# Editing a minibinder against a bacterial DUF7448 protein

The starting design is a 63-residue minibinder that rests its second helix against a bacterial DUF7448 domain-containing protein.

Target sequence: MTDSKIADVTPINKLDCFIGKTFVSIEGMTPESKEITFTCSDGSVYKMDHYQDCCECVYLESIVGDVEDLINTPILDATESSSTDTPPHFSHKYEPESQTWTFYKFRTLKGYVDLRWFGESNGYYSESVNVELIKSQNPLLPHEK

Starting binder: QSHRNLTPEQRAEQREPWSEALRDNVEDYRAVMASPDRGSPEGQADLAKYASHIRFLIRQIAQ

A model of the two together, with the target as the first chain:
């Protein structure tokens, strides 16, 4: 093998916003979903999705692990990485003009859950996945008067 | 991608945003073609962009 190949994989990034959070519910964590909503015990809410423009298609392609392993237990680790290479053992029906695969890896004491997002476009638009806070934590939970 | 267990209404709903965008891009393409600026560098770039959009949108609808 030559030593000249530069992988199209971004560095692994920690998702510090999730570390120590406890998800009380998760909506949309199923294959083909375009949006996942995480509701946390402290009242915060996060959304994982893609901000849609014209000519791209971005969705949760697969899940490895049991989604219930993410519920009612603190997140011990959460990372994001991406690649423009087709994953091993995946076969496109039609080769995309441009693609990005985004990987999320979660760990709790209950287990590991891996999400794989697929994004394709005509080369003019972003294929990325965003994780954003949509409701701030409530400092009064659960010890309020 | 997966069409298993979708109702006809659900399948049409999945295609409707692509179909709307396709109609818009065809109209934009036609507008540039009818413009005195179509031969300019800017006009040609717009035509290439709209053609690329149309190609992608047709593929999404056909899947």

The binder's Lys49, Ser52 and His53 meet the target loop carrying Asn122, Tyr124 and Tyr125. Its His53, Phe56 and Leu57 gather around target Cys55, while its Arg55 forms a salt bridge with target Glu97.

Every structure and binding outcome here is computed, not measured. Each trial edits the baseline, meaning the best design so far.

## Trial 1: Q1I, Q14E and F56W

Problem: Binder Gln1 and Gln14 make no lasting contact, while Phe56 lies against target Cys55, Glu56 and Glu120 through Asn122. What do these edits do?

Solution: Computed binding goes up sharply, and all three enter the baseline. Trp56 keeps the old contacts and reaches target Cys57. Glu14 forms a salt bridge with target Lys34, and binder Arg4 now engages target Glu32 and Tyr59. Both the broader ring and the charge pairs plausibly help.

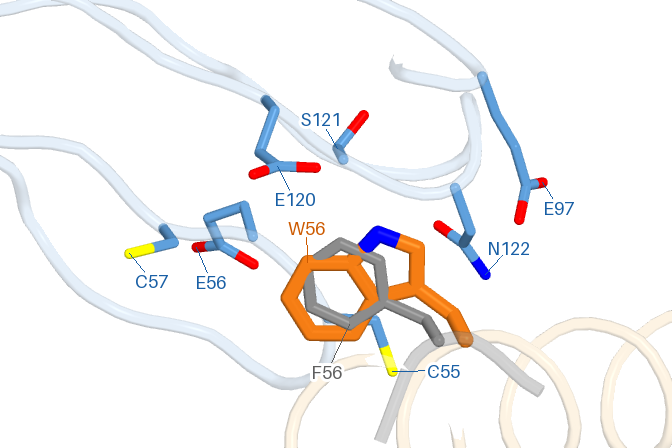
F56W beside target Cys55, Cys57 and Asn122, with the old side chain gray, the new one orange and target residues blue. Each close-up shows one of several predicted models, with close polar atoms joined by dashes; some don't hold up in repeat predictions, and the text doesn't count them.

## Trial 2: A48L and S52Q

Problem: On helix 2, Ala48 grazes target Tyr124, while Ser52 packs against it and hydrogen-bonds to target Asn122. How do longer side chains fare?

Solution: The variant ranks far lower, with no reliable pose. Glutamine may be too long to reproduce serine's hydrogen bond, though leucine could contribute.

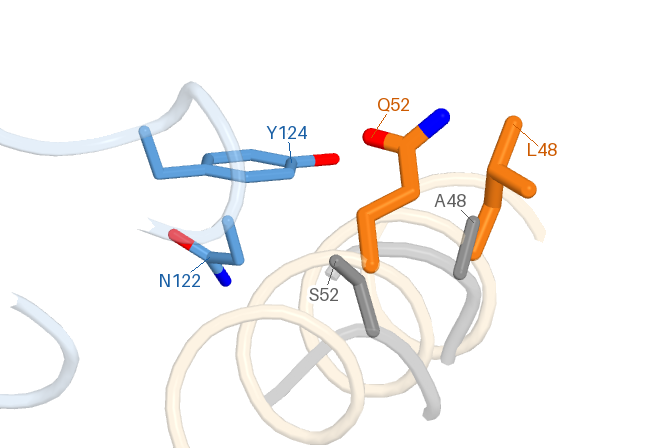
A48L and S52Q on the baseline pose, near target Asn122 and Tyr124.

## Trial 3: N5D, E14S and Q60N

Problem: Binder Asn5 brushes target Glu32, Glu14 pairs with target Lys34, and Gln60 skims target Glu120. What follows from these polar swaps?

Solution: Predicted affinity falls steeply, and the binder's placement becomes uncertain. Removing a salt bridge while putting an acid near target Glu32 could be costly, but no edit is isolated.

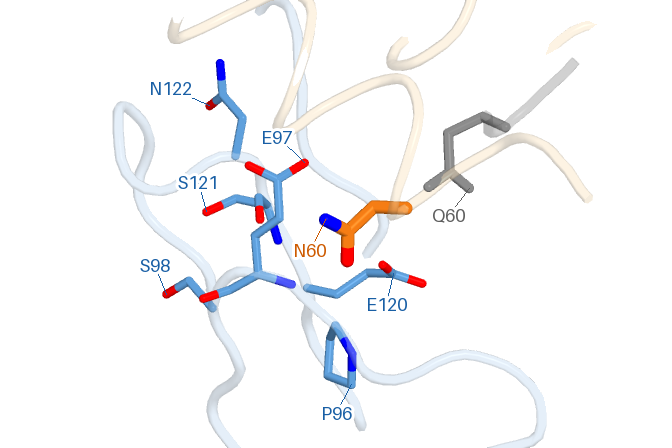
Q60N on the baseline pose, near target Glu97, Glu120 and Asn122.

## Trial 4: S52W and H53R

Problem: Binder Ser52 bonds to target Asn122, while His53 contacts target Cys54 and Cys55 and bonds to Tyr125. What happens with larger residues?

Solution: The pair is predicted to destabilize the complex greatly, leaving no trustworthy pose. Tryptophan and arginine may crowd the target's tyrosine loop.

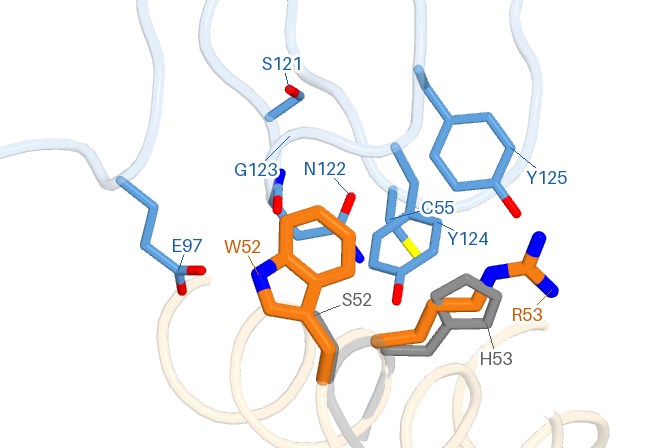
S52W and H53R on the baseline pose, by target Cys55, Asn122 and Tyr125.

## Trial 5: K49W and Q63V

Problem: Binder Lys49 rests on target Tyr124, and the terminal Gln63 on target Tyr94. How do hydrophobic replacements compare?

Solution: They score far below the baseline, without a settled pose. A rigid indole may fit less easily than lysine's flexible chain, but valine's share is unknown.

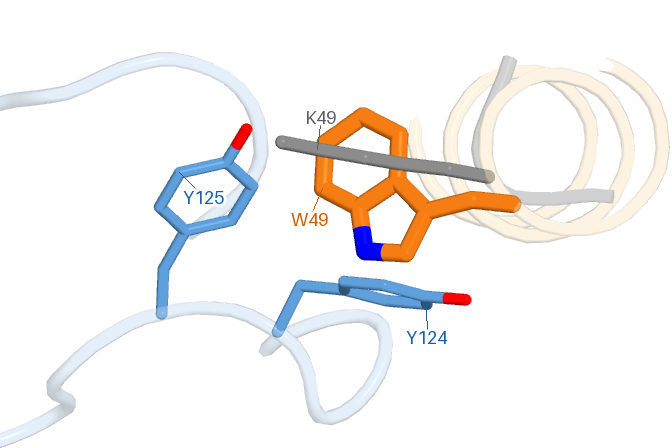
K49W on the baseline pose, beside target Tyr124 and Tyr125.

## Trial 6: A48L and L57F

Problem: Binder Ala48 sits at the edge of target Tyr124, and Leu57 packs against target Cys55. What does extra bulk do?

Solution: Computed binding goes down. Phe57 adds target Cys54, but the binder's Arg4 loses target Tyr59 and its Glu14 loses target Lys34, perhaps outweighing that gain. Leu48 still only grazes target Tyr124. Since a pose survives with A48L, S52Q looks the likelier cause in trial 2.

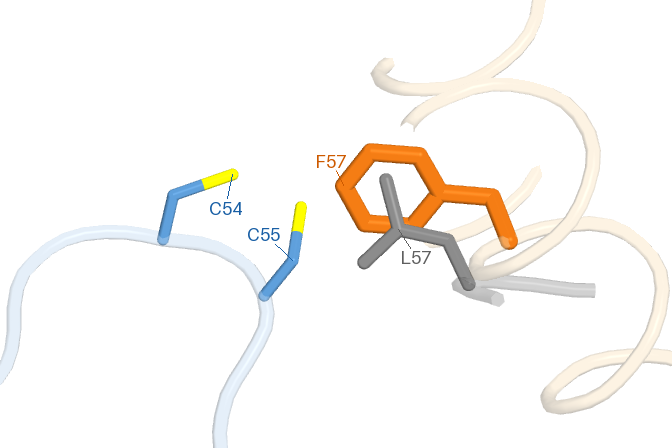
L57F beside target Cys54 and Cys55.

## Trial 7: K49V and S52K

Problem: Binder Lys49 and Ser52 both touch target Tyr124, with serine also bonding to target Asn122. What if the lysine moves along the helix?

Solution: The design ranks much lower and cannot be placed with confidence. Lysine may overfill serine's space, and valine may offer the tyrosine too little surface.

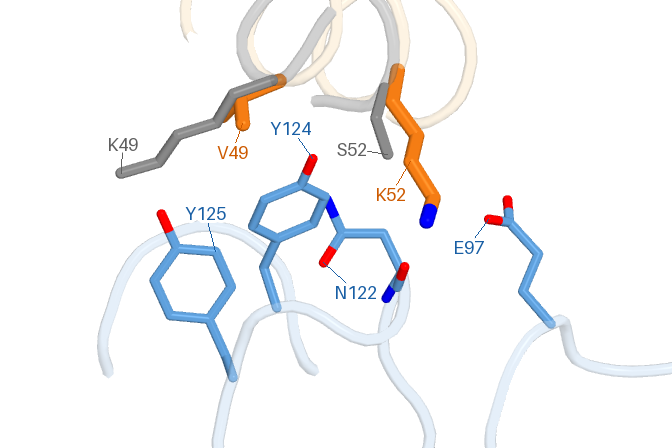
K49V and S52K on the baseline pose, near target Asn122 and Tyr124.

## Trial 8: R4Q and N5D

Problem: In the binder's opening loop, Arg4 packs on target Tyr59 and holds target Glu32 by a salt bridge and a backbone hydrogen bond. Asn5 brushes that glutamate. How does a more negative loop fare?

Solution: Predicted affinity falls. Neither new residue keeps a steady contact, and binder Glu14 loses target Lys34. The loop probably needs positive charge opposite the glutamate.

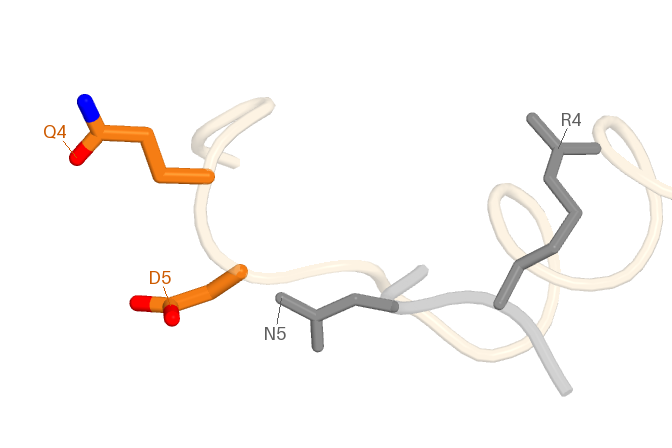
R4Q and N5D, with the old binder overlaid on the new pose and no target residue close enough to draw.

## Trial 9: H53N and R59F

Problem: Binder His53 nestles among target Cys54, Cys55 and Tyr125, while Arg59 forms a salt bridge with target Glu97. What do an amide and an aromatic ring bring?

Solution: The variant scores far above the baseline and replaces it. Asn53 keeps histidine's contacts and adds a hydrogen bond to target Asn122. Phe59 gives up the salt bridge and packs against target Tyr94, which binder Gln63 largely releases. Better hydrogen bonding and aromatic packing may both contribute.

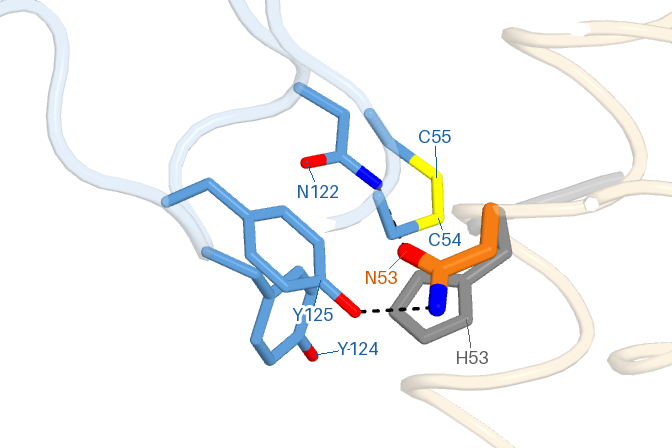
H53N among target Cys54, Cys55, Asn122 and Tyr125.

## Trial 10: R4H, E14A and K49I

Problem: Binder Arg4 and Glu14 pair with target Glu32 and Lys34, respectively, and Lys49 lies on target Tyr124. What happens without these charges?

Solution: Computed binding goes down, and the pose shifts. Ile49 still packs on the tyrosine and His4 makes a backbone hydrogen bond with target Tyr59, but both salt bridges vanish. Binder Trp56 also loses target Cys57. New contacts from binder Gln10 to target Glu32 and binder Gln60 to target Tyr94 apparently cannot compensate.

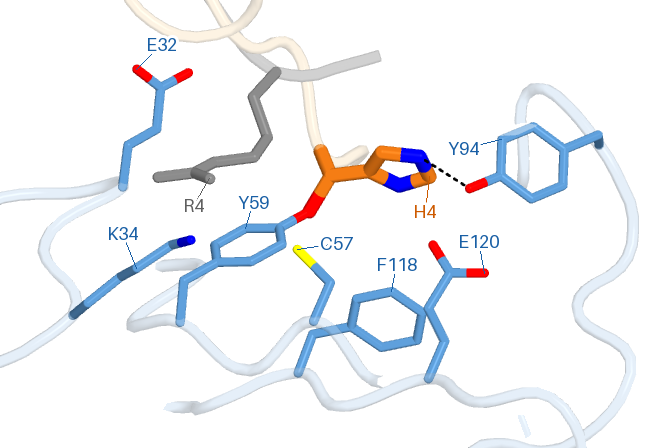
R4H near target Glu32, Lys34 and Tyr59.

## Trial 11: S52Y, N53L and Q63E

Problem: Binder Ser52 and Asn53 both hydrogen-bond to target Asn122, while Gln63 skims target Tyr94. How does this combination compare?

Solution: It ranks far lower, with no dependable pose. Leucine cannot make asparagine's side-chain hydrogen bonds, and tyrosine is much bulkier than serine, so either could disrupt the fit.

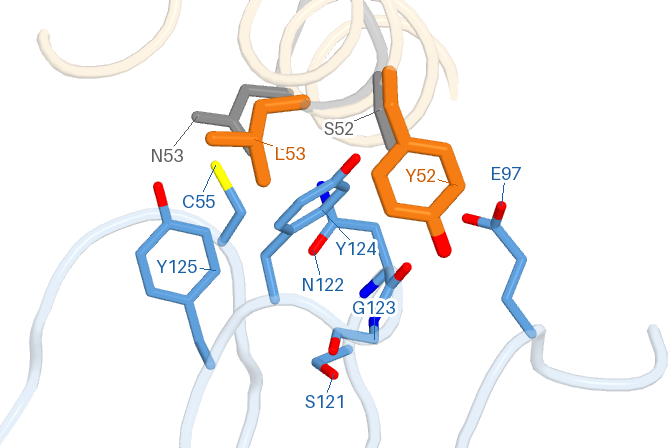
S52Y and N53L on the baseline pose, by target Asn122, Tyr124 and Tyr125.

## Trial 12: E14Y, F59K and Q60R

Problem: Binder Glu14 pairs with target Lys34, Phe59 rests on target Tyr94, and Gln60 grazes target Glu120. What does added positive charge do?

Solution: Predicted affinity holds about level, and the baseline stays. Lys59 forms a salt bridge with target Glu97, while Arg60 forms one with target Glu120 and packs on Cys57. However, Tyr14 finds no steady partner and binder Arg4 releases target Glu32. Gains and losses seem to cancel.

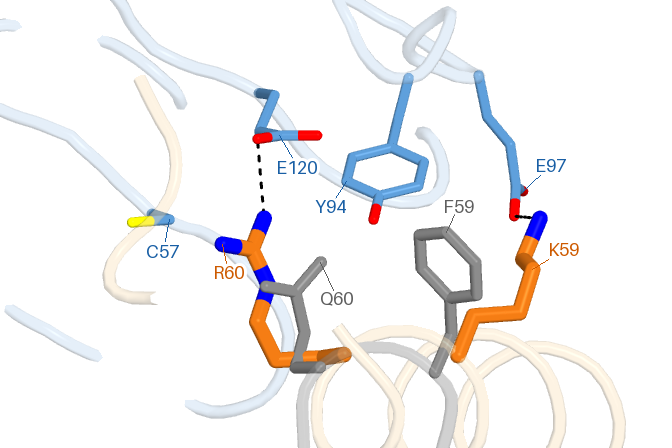
F59K and Q60R near target Cys57, Tyr94, Glu97 and Glu120.

## Trial 13: N53M and W56D

Problem: Binder Asn53 bonds to target Asn122 and Tyr125, while Trp56 spans target Cys55 through Cys57, Ser121 and Asn122. How do methionine and aspartate fare?

Solution: Computed binding goes down heavily, and no convincing pose emerges. Aspartate removes a broad packing surface and brings an acid near target Glu56, while methionine forfeits the amide's hydrogen bonds. Both probably hurt.

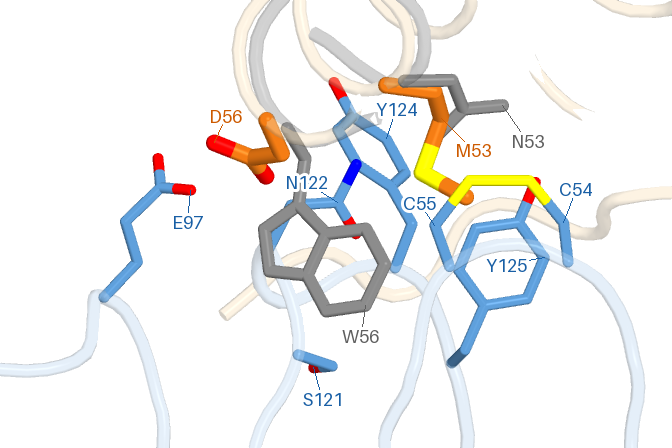
N53M and W56D on the baseline pose, near target Cys55, Asn122 and Tyr125.

## Trial 14: P17Y and A48V

Problem: Pro17 on helix 1 has no lasting target contact, and Ala48 just reaches target Tyr124. What do larger residues do here?

Solution: The edits are predicted to stabilize the complex, and both carry forward. Tyr17 packs against target Gln52, while Val48 remains peripheral. Binder Arg4 loses its packing and backbone bond to target Glu32 but keeps the salt bridge. The tyrosine's contact is a plausible, though unisolated, explanation.

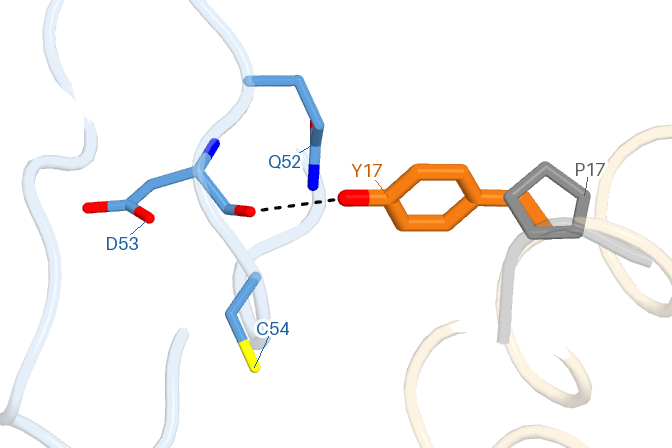
P17Y beside target Gln52, Asp53 and Cys54.

## Trial 15: I1Q and F59R

Problem: Binder Ile1 now packs against target Lys93, and Phe59 against target Tyr94. What happens when their starting residues return?

Solution: The variant scores well below the baseline, a large drop accompanied by a shifted pose. Neither Gln1 nor Arg59 holds a steady contact. Nonpolar packing on this target loop may help position the binder, although trial 12 accommodates Lys59 alongside other edits.

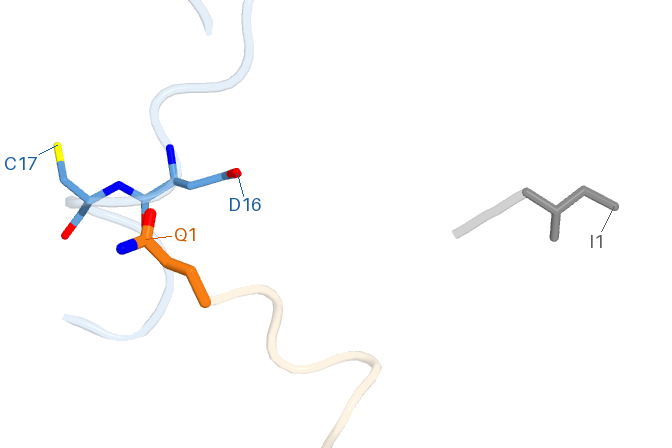
I1Q near target Asp16 and Cys17, with the old binder overlaid on the new pose.

## Trial 16: K49W, W56Q and L57W

Problem: Binder Lys49 touches target Tyr124, while Trp56 and Leu57 share target Cys55. What if tryptophan occupies different places along helix 2?

Solution: Predicted affinity falls dramatically, and the pose is unresolved. Glutamine probably cannot cover the surface under Trp56, while the new rings may crowd their sites.

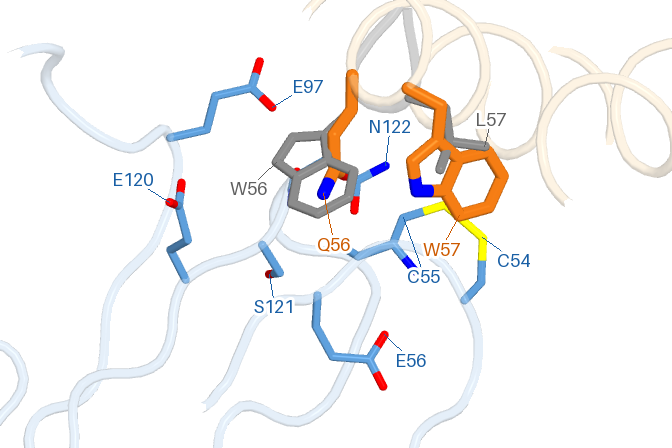
W56Q and L57W on the baseline pose, near target Cys55, Glu56 and Asn122.

## Trial 17: I1H and L57V

Problem: Binder Ile1 leans on target Lys93, and Leu57 on target Cys55. How do histidine and valine compare?

Solution: The design ranks about the same, so the baseline stands. His1 makes a backbone hydrogen bond with target Lys93, and Val57 only brushes the cysteine. Binder Tyr17 gains hydrogen bonds to target Gln52 and the Cys54 backbone, perhaps offsetting the reduced packing.

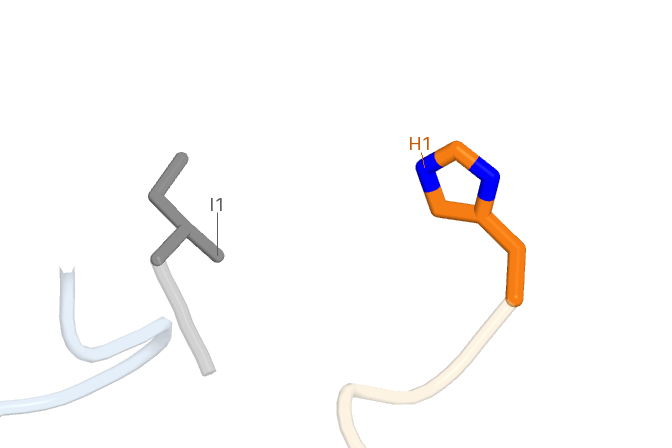
I1H, with the old binder overlaid on the new pose and no target residue close enough to draw.

## Trial 18: N25F and N53M

Problem: Asn25 on helix 1 grazes target Cys54 and Cys55, while Asn53 packs on both and bonds to target Asn122 and Tyr125. What do nonpolar replacements do?

Solution: Computed binding goes down sharply, and the binder shifts. Phe25 packs on target Cys54 and Met53 on target Cys55 and Tyr125, but position 53's hydrogen bonds disappear and binder Trp18 loses target Cys57. Packing alone seems a poor substitute for those bonds.

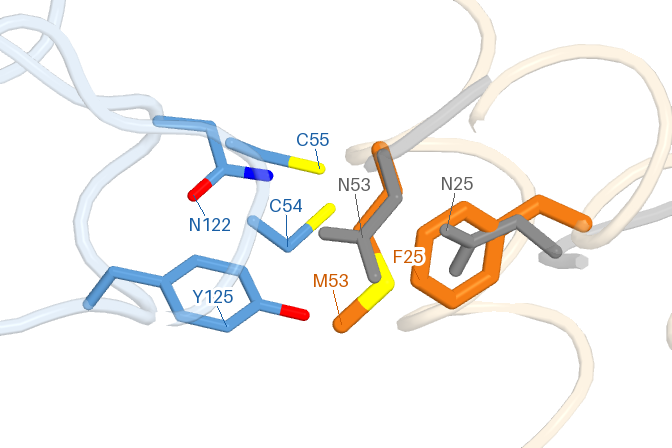
N25F and N53M among target Cys54, Cys55, Asn122 and Tyr125.

## What this target wants

The best design comes from trial 14 and carries Q1I, Q14E, P17Y, A48V, H53N, F56W and R59F. It ranks far above the start, with a confidently predicted interface.

Final binder: ISHRNLTPEQRAEEREYWSEALRDNVEDYRAVMASPDRGSPEGQADLVKYASNIRWLIFQIAQ

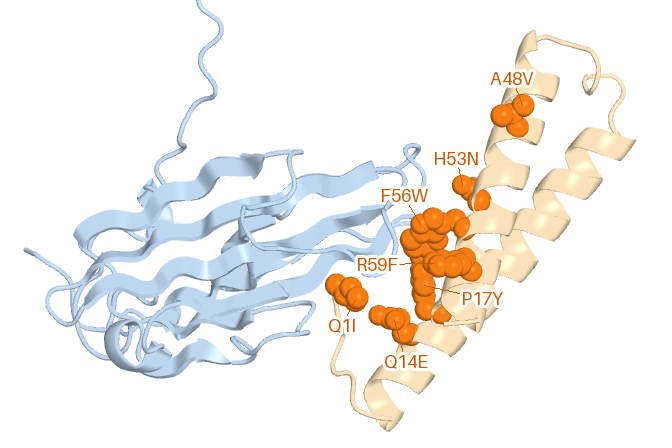
The final complex, with the target pale blue, the binder pale orange and side chains that differ from the start as orange spheres.

The predictions favor a compact polar core on helix 2: Ser52 bonding to target Asn122, and Asn53 bonding to target Asn122 and Tyr125. Beside it, they favor a broad aromatic, Trp56, over target Cys55, Glu56 and Ser121. Binder Lys49 covers target Tyr124, and a modest aliphatic residue at 57 sits by target Cys55.

Around that core, the favored design pairs its Arg4 with target Glu32 and its Glu14 with target Lys34. Its Ile1, Tyr17 and Phe59 pack against target Lys93, Gln52 and Tyr94, respectively. These outer contacts allow some trade-offs.

The predictions disfavor larger residues at binder position 52, nonpolar ones at 53, smaller polar ones at 56, and added aromatic bulk at 49 or 57. Because every trial combines edits, these single-position preferences remain inferences.